# Replacements at the interface of a nanobody and a peptidase M15C domain

The target was a peptidase M15C domain-containing protein from unclassified Microviridae, and the binder was a 119-residue nanobody.

Target sequence: MSPSQSRSTLKPASEQLKPAPTLGAGLDVLVNWEFLKSPAHREQIHRAVRDGAHPHILVFEAALVHRLAKIGIPMFATEVWRDASRQDMLYVQGHSKARAGQSPHQYGLAVDIVHGVKAWDMPEKSWKMIGHIGKELASMNGIDIMWGGDFKSLWDPAHWEIRDWKTHKDRSKWPIIRQMSQKLRKSVMAAPPM

Starting nanobody: EVQLVESGGGLVQPGGSLRLSCAASGRSIRGYIMGWFRQAPGQEREFVALIGLFGKSTDYSDSAKGRFTISRDNAKNTVYLQMNSLKPEDTGVYFCAARRPSSDAFDYWGQGTQVTVSS

Backbone model:
């Protein structure tokens, strides 16, 4: 480590390099370039099972994760598709759930996207800004999506689902993704992290 | 791992009030849906109340609605249950619980605090 970096940081304040444009307080707190480039984050990117996912969910995930990565924010999908044979969802002993059982994740019609370091522990303002960005990206890609941060019943800001997902369970009617963006599909479906 | 410890239980006369506290440690509750459950002797554990991230949503069992209020203070890493107009039927062990929004079940539980409502 060399103190010879004094010209960039230790010279008079007026000679300091201009910082990159700020993203605002809600996004600046999420920036972590070191973690974004880490093997741990690469593993996160490839962790979720996506075999049964709707093409629009895959495009949306890739678009949002990529957009935030471009500004140094390491986000990843914690869940995309759940195997239909899951029984642990029904194990909740004696509990009264506000909404029973049927999850859009079981049908490949949802994705949960969180911060690689903070998980769900992001500030509320950060969630709202990510929600705004995600809705814009969905609109730009022609994807009709609902954000869990707009839910009236239980606020779920990591969650994104196809609007009216129960009407989209018939996979034979799903759009074909291979014509939309090969680059985005490759970035989402790349080999396990190194 | 989030760890939960309840307090504030005790003996109270019918019509009285108690405030339960749930102190969390190990991890911030900011990213968890928090809930209260109760279990009377010989009964299954039953839902009482839950509160979503940042307090943006709440839900109550029919028996709690109108009498109990769940709240959270993320800065103190603590969840509360204000119980008013208590009835003998409210007697039981009250548990604090936490779940991630992605989970369909509460995976983290406290040890419980006893509430007894009797004349």

The target site lay mainly on two loops, Val117 to Pro123 and Ser153 to Pro157, bordered by helix and strand residues. Numbering is sequential along each chain and follows no antibody convention. All structures and effects on binding came from computation, not experiment. Each candidate was made from, and compared with, the best design up to that point, called the baseline.

## The binder's CDRs against the two target loops

The first candidate, G31A with S57V, was predicted to be unfavorable for binding. In the binder, CDR1 Gly31 had hydrogen-bonded through its backbone to target Asp121, while CDR2 Ser57 had bonded to the backbone of target Ser153 and Trp155 and rested against Leu154. The candidate could not be placed reliably on the target, and neither replacement could be blamed individually.

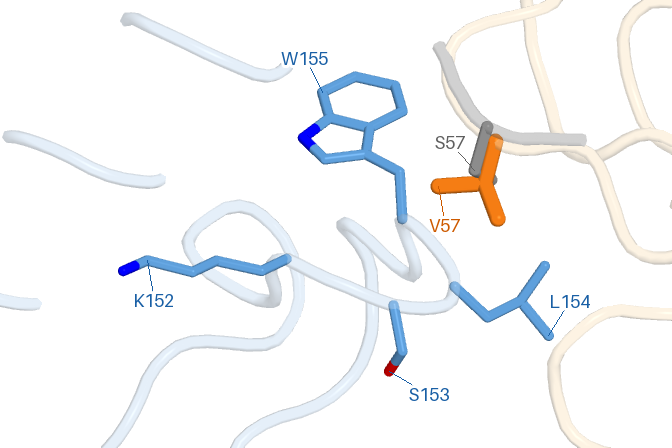
S57V is shown beside target Ser153, Leu154 and Trp155, with the old side chain gray, the new one orange and target residues blue. These views use one predicted model apiece and draw its polar contacts as dashes; the text goes by what most predictions agree on, which may be fewer bonds.

Relative to the baseline, R30M in CDR1 raised predicted affinity. The arginine had lain against target Asp121 and hydrogen-bonded to its backbone. Methionine gave up that bond but contacted both Asp121 and Met122, suggesting that a flexible nonpolar chain suited this stretch of the target. R30M was carried forward.

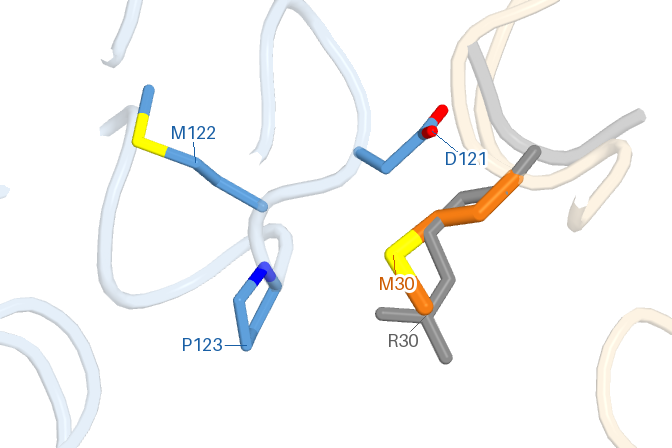
R30M is shown with target Asp121, Met122 and Pro123.

With R100P in CDR3, modelled binding weakened sharply. Binder Arg100 had packed against target Trp120 and formed a salt bridge with Asp121, whereas the candidate had no dependable binding geometry. Proline lacks arginine's charge and reach and also restricts the backbone, any of which could have mattered.

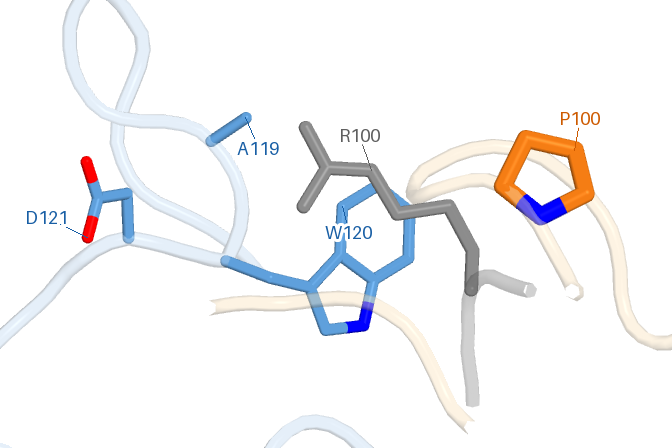
R100P is shown with target Ala119, Trp120 and Asp121.

K56R in CDR2 was computed to be roughly neutral for binding and was not retained. Like lysine, arginine formed a salt bridge with target Glu124, contacted Trp155 and sat near the like charge of Lys128. It no longer packed against Glu124, but the balance of attraction and repulsion appeared little changed.

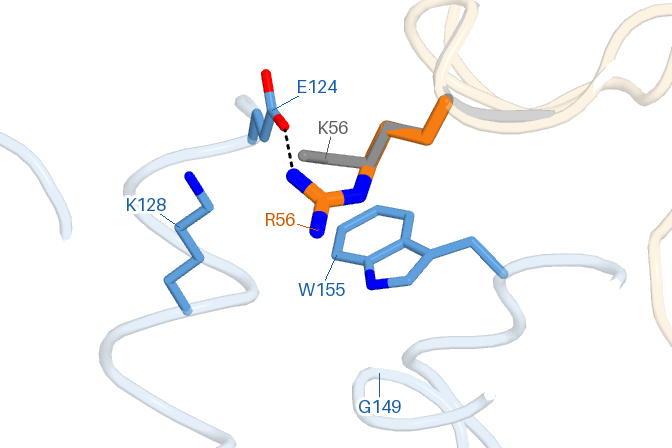
K56R is shown with target Glu124, Lys128 and Trp155.

Against the baseline, F54R with K56Y greatly lowered predicted affinity. Binder Phe54, in CDR2, had nestled among target Pro123, Glu124, Trp127 and Trp155, and binder Lys56 had paired with Glu124. No reliable complex emerged. Placing a charge on a largely nonpolar patch and removing the salt bridge were both plausible causes.

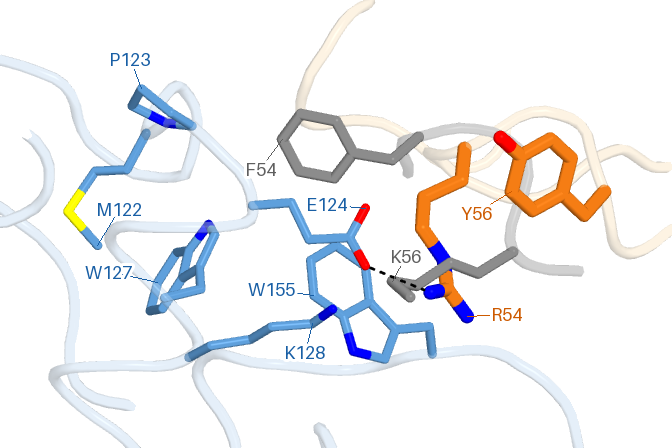
F54R and K56Y are shown with target Pro123, Glu124, Trp127, Lys128 and Trp155.

With R100K, computed binding fell steeply, and the nanobody's position became uncertain. Lysine preserved the positive charge, so charge alone seemed insufficient. Arginine's longer side chain and flat guanidinium group may have been needed to engage target Trp120 and Asp121 at once.

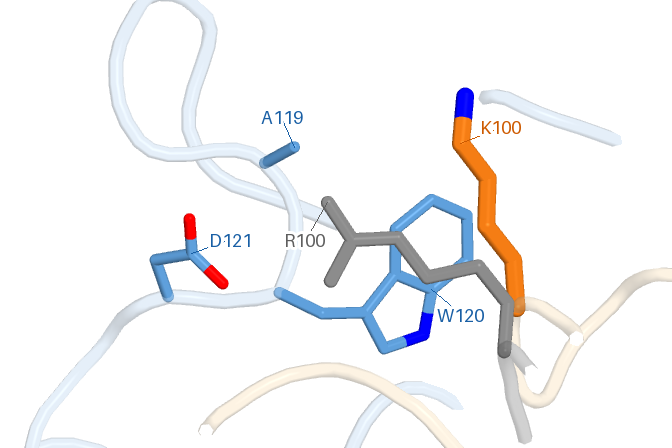
R100K is shown with target Ala119, Trp120 and Asp121.

G31Y with F54L was predicted to be strongly unfavorable for binding. The new contacts could not be assigned with confidence. Tyrosine may have crowded the backbone bond from binder Gly31 to target Asp121, and leucine may have covered the target patch around Trp155 less well than an aromatic ring, but the two effects were not separated.

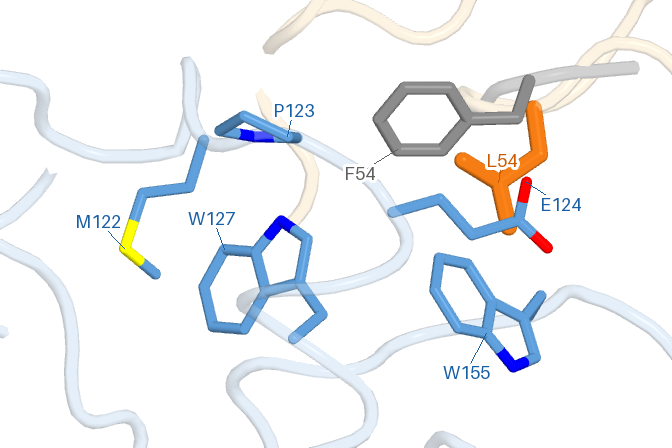
F54L, laid onto the earlier design's pose, is shown with target Pro123, Glu124, Trp127 and Trp155.

## Around target Trp120 and Asp121

Compared with the baseline, S28T with S102N raised modelled affinity. In CDR1, Ser28 had only grazed target Asp121, whereas threonine, with its extra methyl group, packed against it. In CDR3, Asn102 kept serine's contact with target Trp120 and added a backbone hydrogen bond to target Arg86. Either replacement could have supplied the gain, and both entered the baseline.

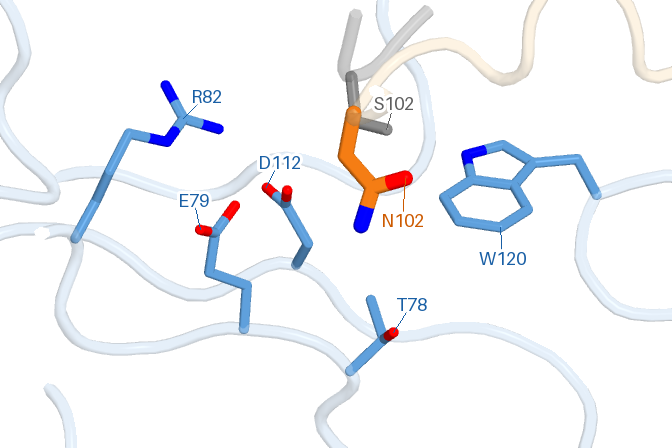
S102N is shown with target Thr78, Glu79, Arg82, Asp112 and Trp120.

With N102L, predicted binding weakened severely. Binder Asn102 had contacted target Arg86 and Trp120, but the leucine candidate found no convincing placement. Serine and asparagine had both been accommodated, so a branched hydrophobic side chain was probably a poor match for these partly charged surroundings.

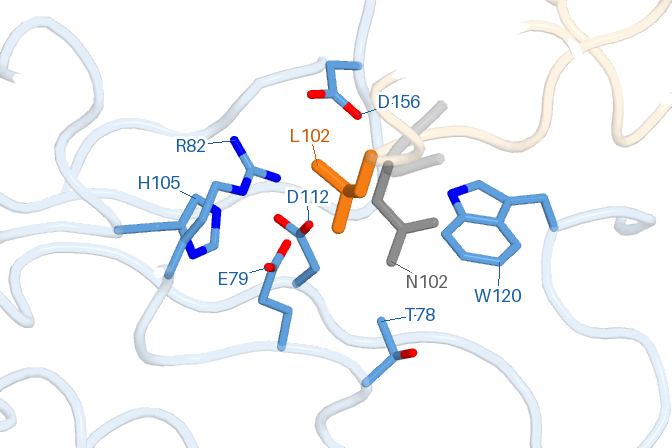
N102L, laid onto the earlier design's pose, is shown with target Glu79, Arg82, Asp112 and Trp120.

G31D was computed to be highly unfavorable for binding. Binder Gly31 had brought its backbone within hydrogen-bonding distance of target Asp121, and no trustworthy arrangement was obtained with aspartate. Crowding or lost backbone freedom would fit all three candidates altered at this position, with repulsion from Asp121 a possible further cost here.

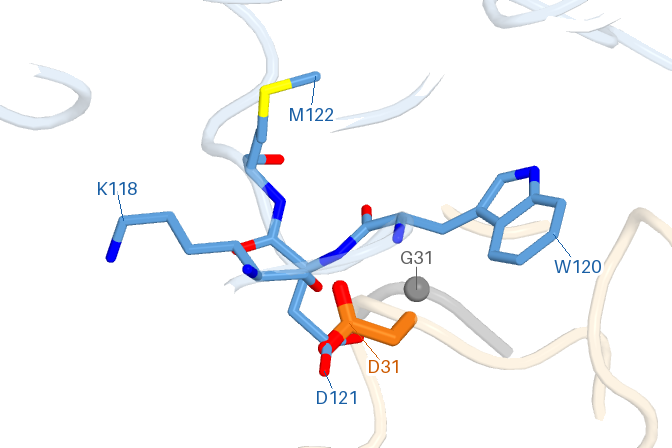
G31D, laid onto the earlier design's pose, is shown with target Lys118, Trp120, Asp121 and Met122.

## Around target Leu154

Relative to the baseline, I33K in CDR1 lowered expected affinity by a wide margin. Binder Ile33 had made a hydrophobic contact with target Leu154. The candidate's contacts were uncertain, but burying a charged amine against leucine would probably have been costly.

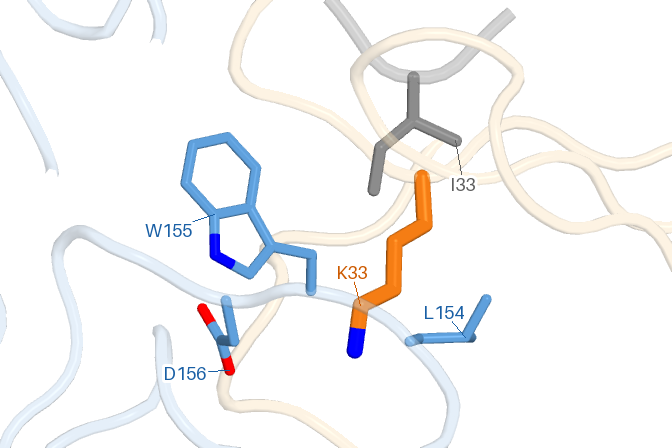
I33K is shown with target Leu154, Trp155 and Asp156.

With S57G, predicted binding improved. Glycine lost serine's hydrogen bonds to the target backbone and only brushed Ser153 and Leu154, and binder Ala105 lost its contact with target His95. However, binder Lys56 gained a backbone-to-backbone hydrogen bond with target Trp155. Glycine's small size and flexibility may have let CDR2 settle against that loop. S57G was carried forward.

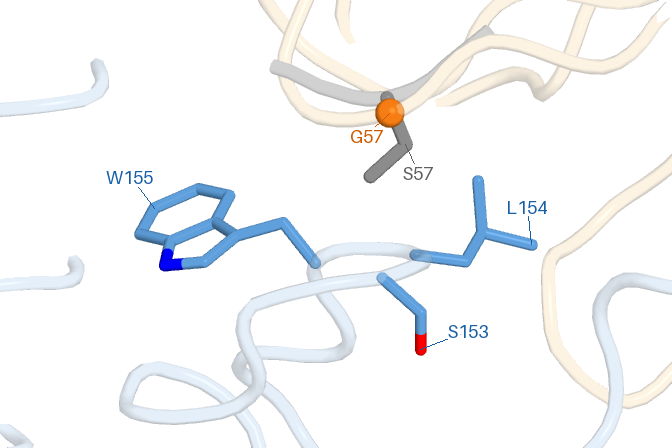
S57G is shown with target Ser153, Leu154 and Trp155.

## CDR1 and neighboring binder positions

M30R with N102S, which restored two starting residues, was modelled as unfavorable for binding. Binder Arg30 recovered its hydrogen bond to the backbone of target Asp121 but lacked methionine's contact with Met122. Binder Ser102 touched target Trp120 as asparagine had, and binder Leu53 regained contact with target Trp155. The result agreed with the earlier preference for methionine but did not isolate position 102.

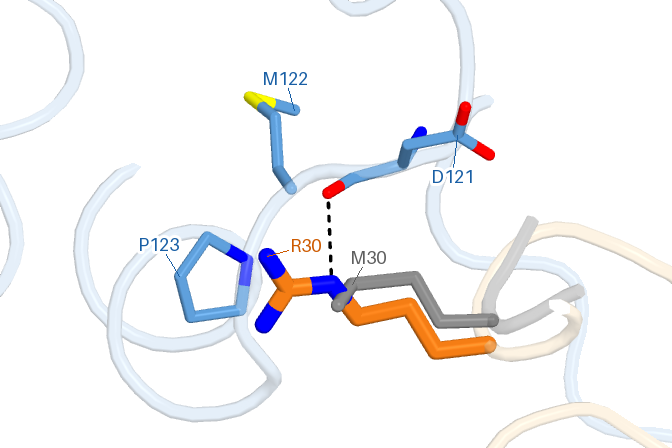
M30R is shown with target Asp121, Met122 and Pro123.

R27P in CDR1 kept predicted affinity at about the baseline level and was not adopted. Binder Arg27 had formed a salt bridge with target Asp121, while proline made no persistent target contact. That bridge appeared dispensable, perhaps because binder Arg100 also paired with the same aspartate.

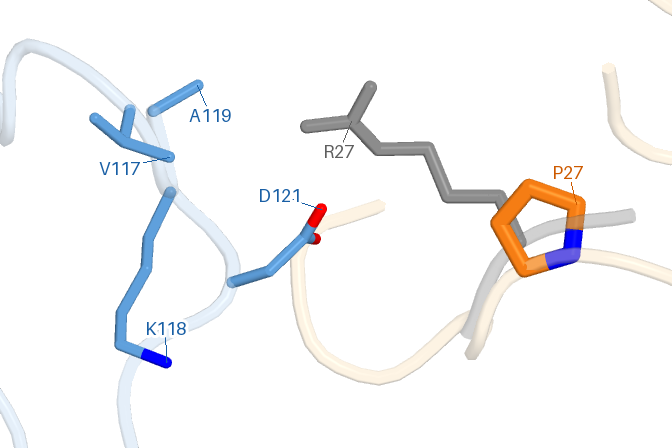
R27P is shown with target Val117, Lys118, Ala119 and Asp121.

With Y32G and L50I together, computed binding weakened greatly. Tyr32 in CDR1 and Leu50 in CDR2 had made only marginal contact with target Asp121 and Leu154, respectively, and the candidate could not be positioned reliably. Direct contacts did not explain the loss, although either residue might have supported the shape of the binder's loops.

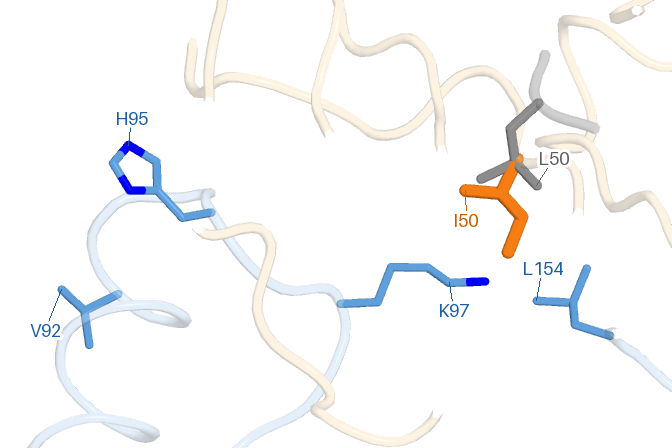
L50I is shown with target Val92, His95, Lys97 and Leu154.

P101Q in CDR3 was predicted to be unfavorable for binding. Glutamine retained proline's contact with target Trp120, reached Asp156 and hydrogen-bonded to the backbone of Trp155. Binder Arg99 and Phe106 also gained contacts with target His95. These additions did not account for the decline, which may have reflected the loss of proline's rigidity.

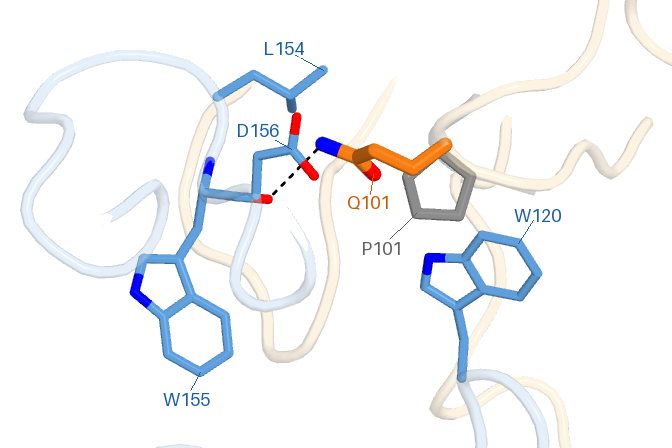
P101Q is shown with target Trp120, Leu154, Trp155 and Asp156.

Against the baseline, M30G sharply lowered modelled affinity. Methionine had lain across target Asp121 and Met122, whereas glycine made no lasting contact, and binder Thr28 also lost its packing against Asp121. A substantial side chain at position 30 therefore seemed to help hold this part of CDR1 on the target.

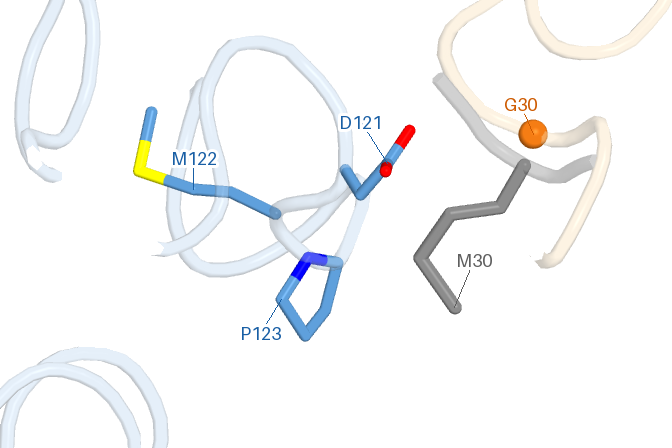
M30G is shown with target Asp121, Met122 and Pro123.

## The interface as a whole

The best design carried S28T, R30M, S57G and S102N. It was predicted to bind far better than the starting nanobody, and its interface was modelled with confidence.

Final nanobody: EVQLVESGGGLVQPGGSLRLSCAASGRTIMGYIMGWFRQAPGQEREFVALIGLFGKGTDYSDSAKGRFTISRDNAKNTVYLQMNSLKPEDTGVYFCAARRPNSDAFDYWGQGTQVTVSS

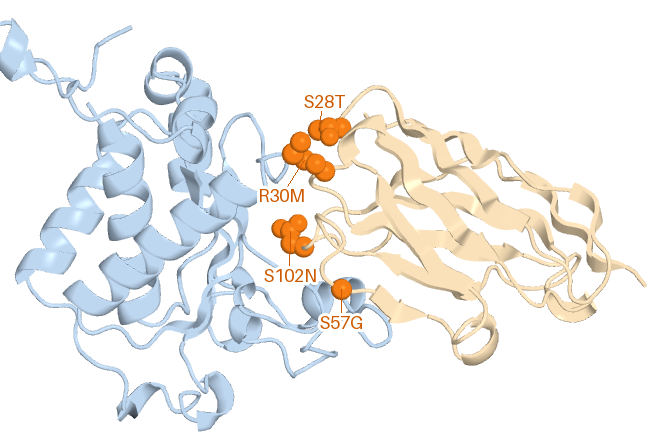
The whole final complex is shown with the target pale blue, the binder pale orange and the side chains that differ from the start as orange spheres.

At target Trp120 to Met122, the predictions favored a binder with a long nonpolar methionine at 30, glycine at 31, arginine specifically at 100 and proline at 101. Binder Thr28 and the small polar Asn102 were favored as a pair, although the hydrogen bond to target Arg86 did not persist in the final model.

At target Leu154 and Trp155, they favored hydrophobic Ile33 in the binder and glycine at 57, which accompanied a backbone bond from binder Lys56. Either lysine or arginine at 56 served opposite target Glu124. Binder Phe54 supplied aromatic packing against target Pro123, Glu124 and Trp155, but was never replaced alone.

The predictions argued against aspartate at binder position 31, lysine at 33, lysine or proline at 100, glutamine at 101, leucine at 102, removal of the side chain at 30, and the pairing of Y32G with L50I. Overall, they favored close packing and a suitable backbone shape against the two target loops over simply adding polar contacts.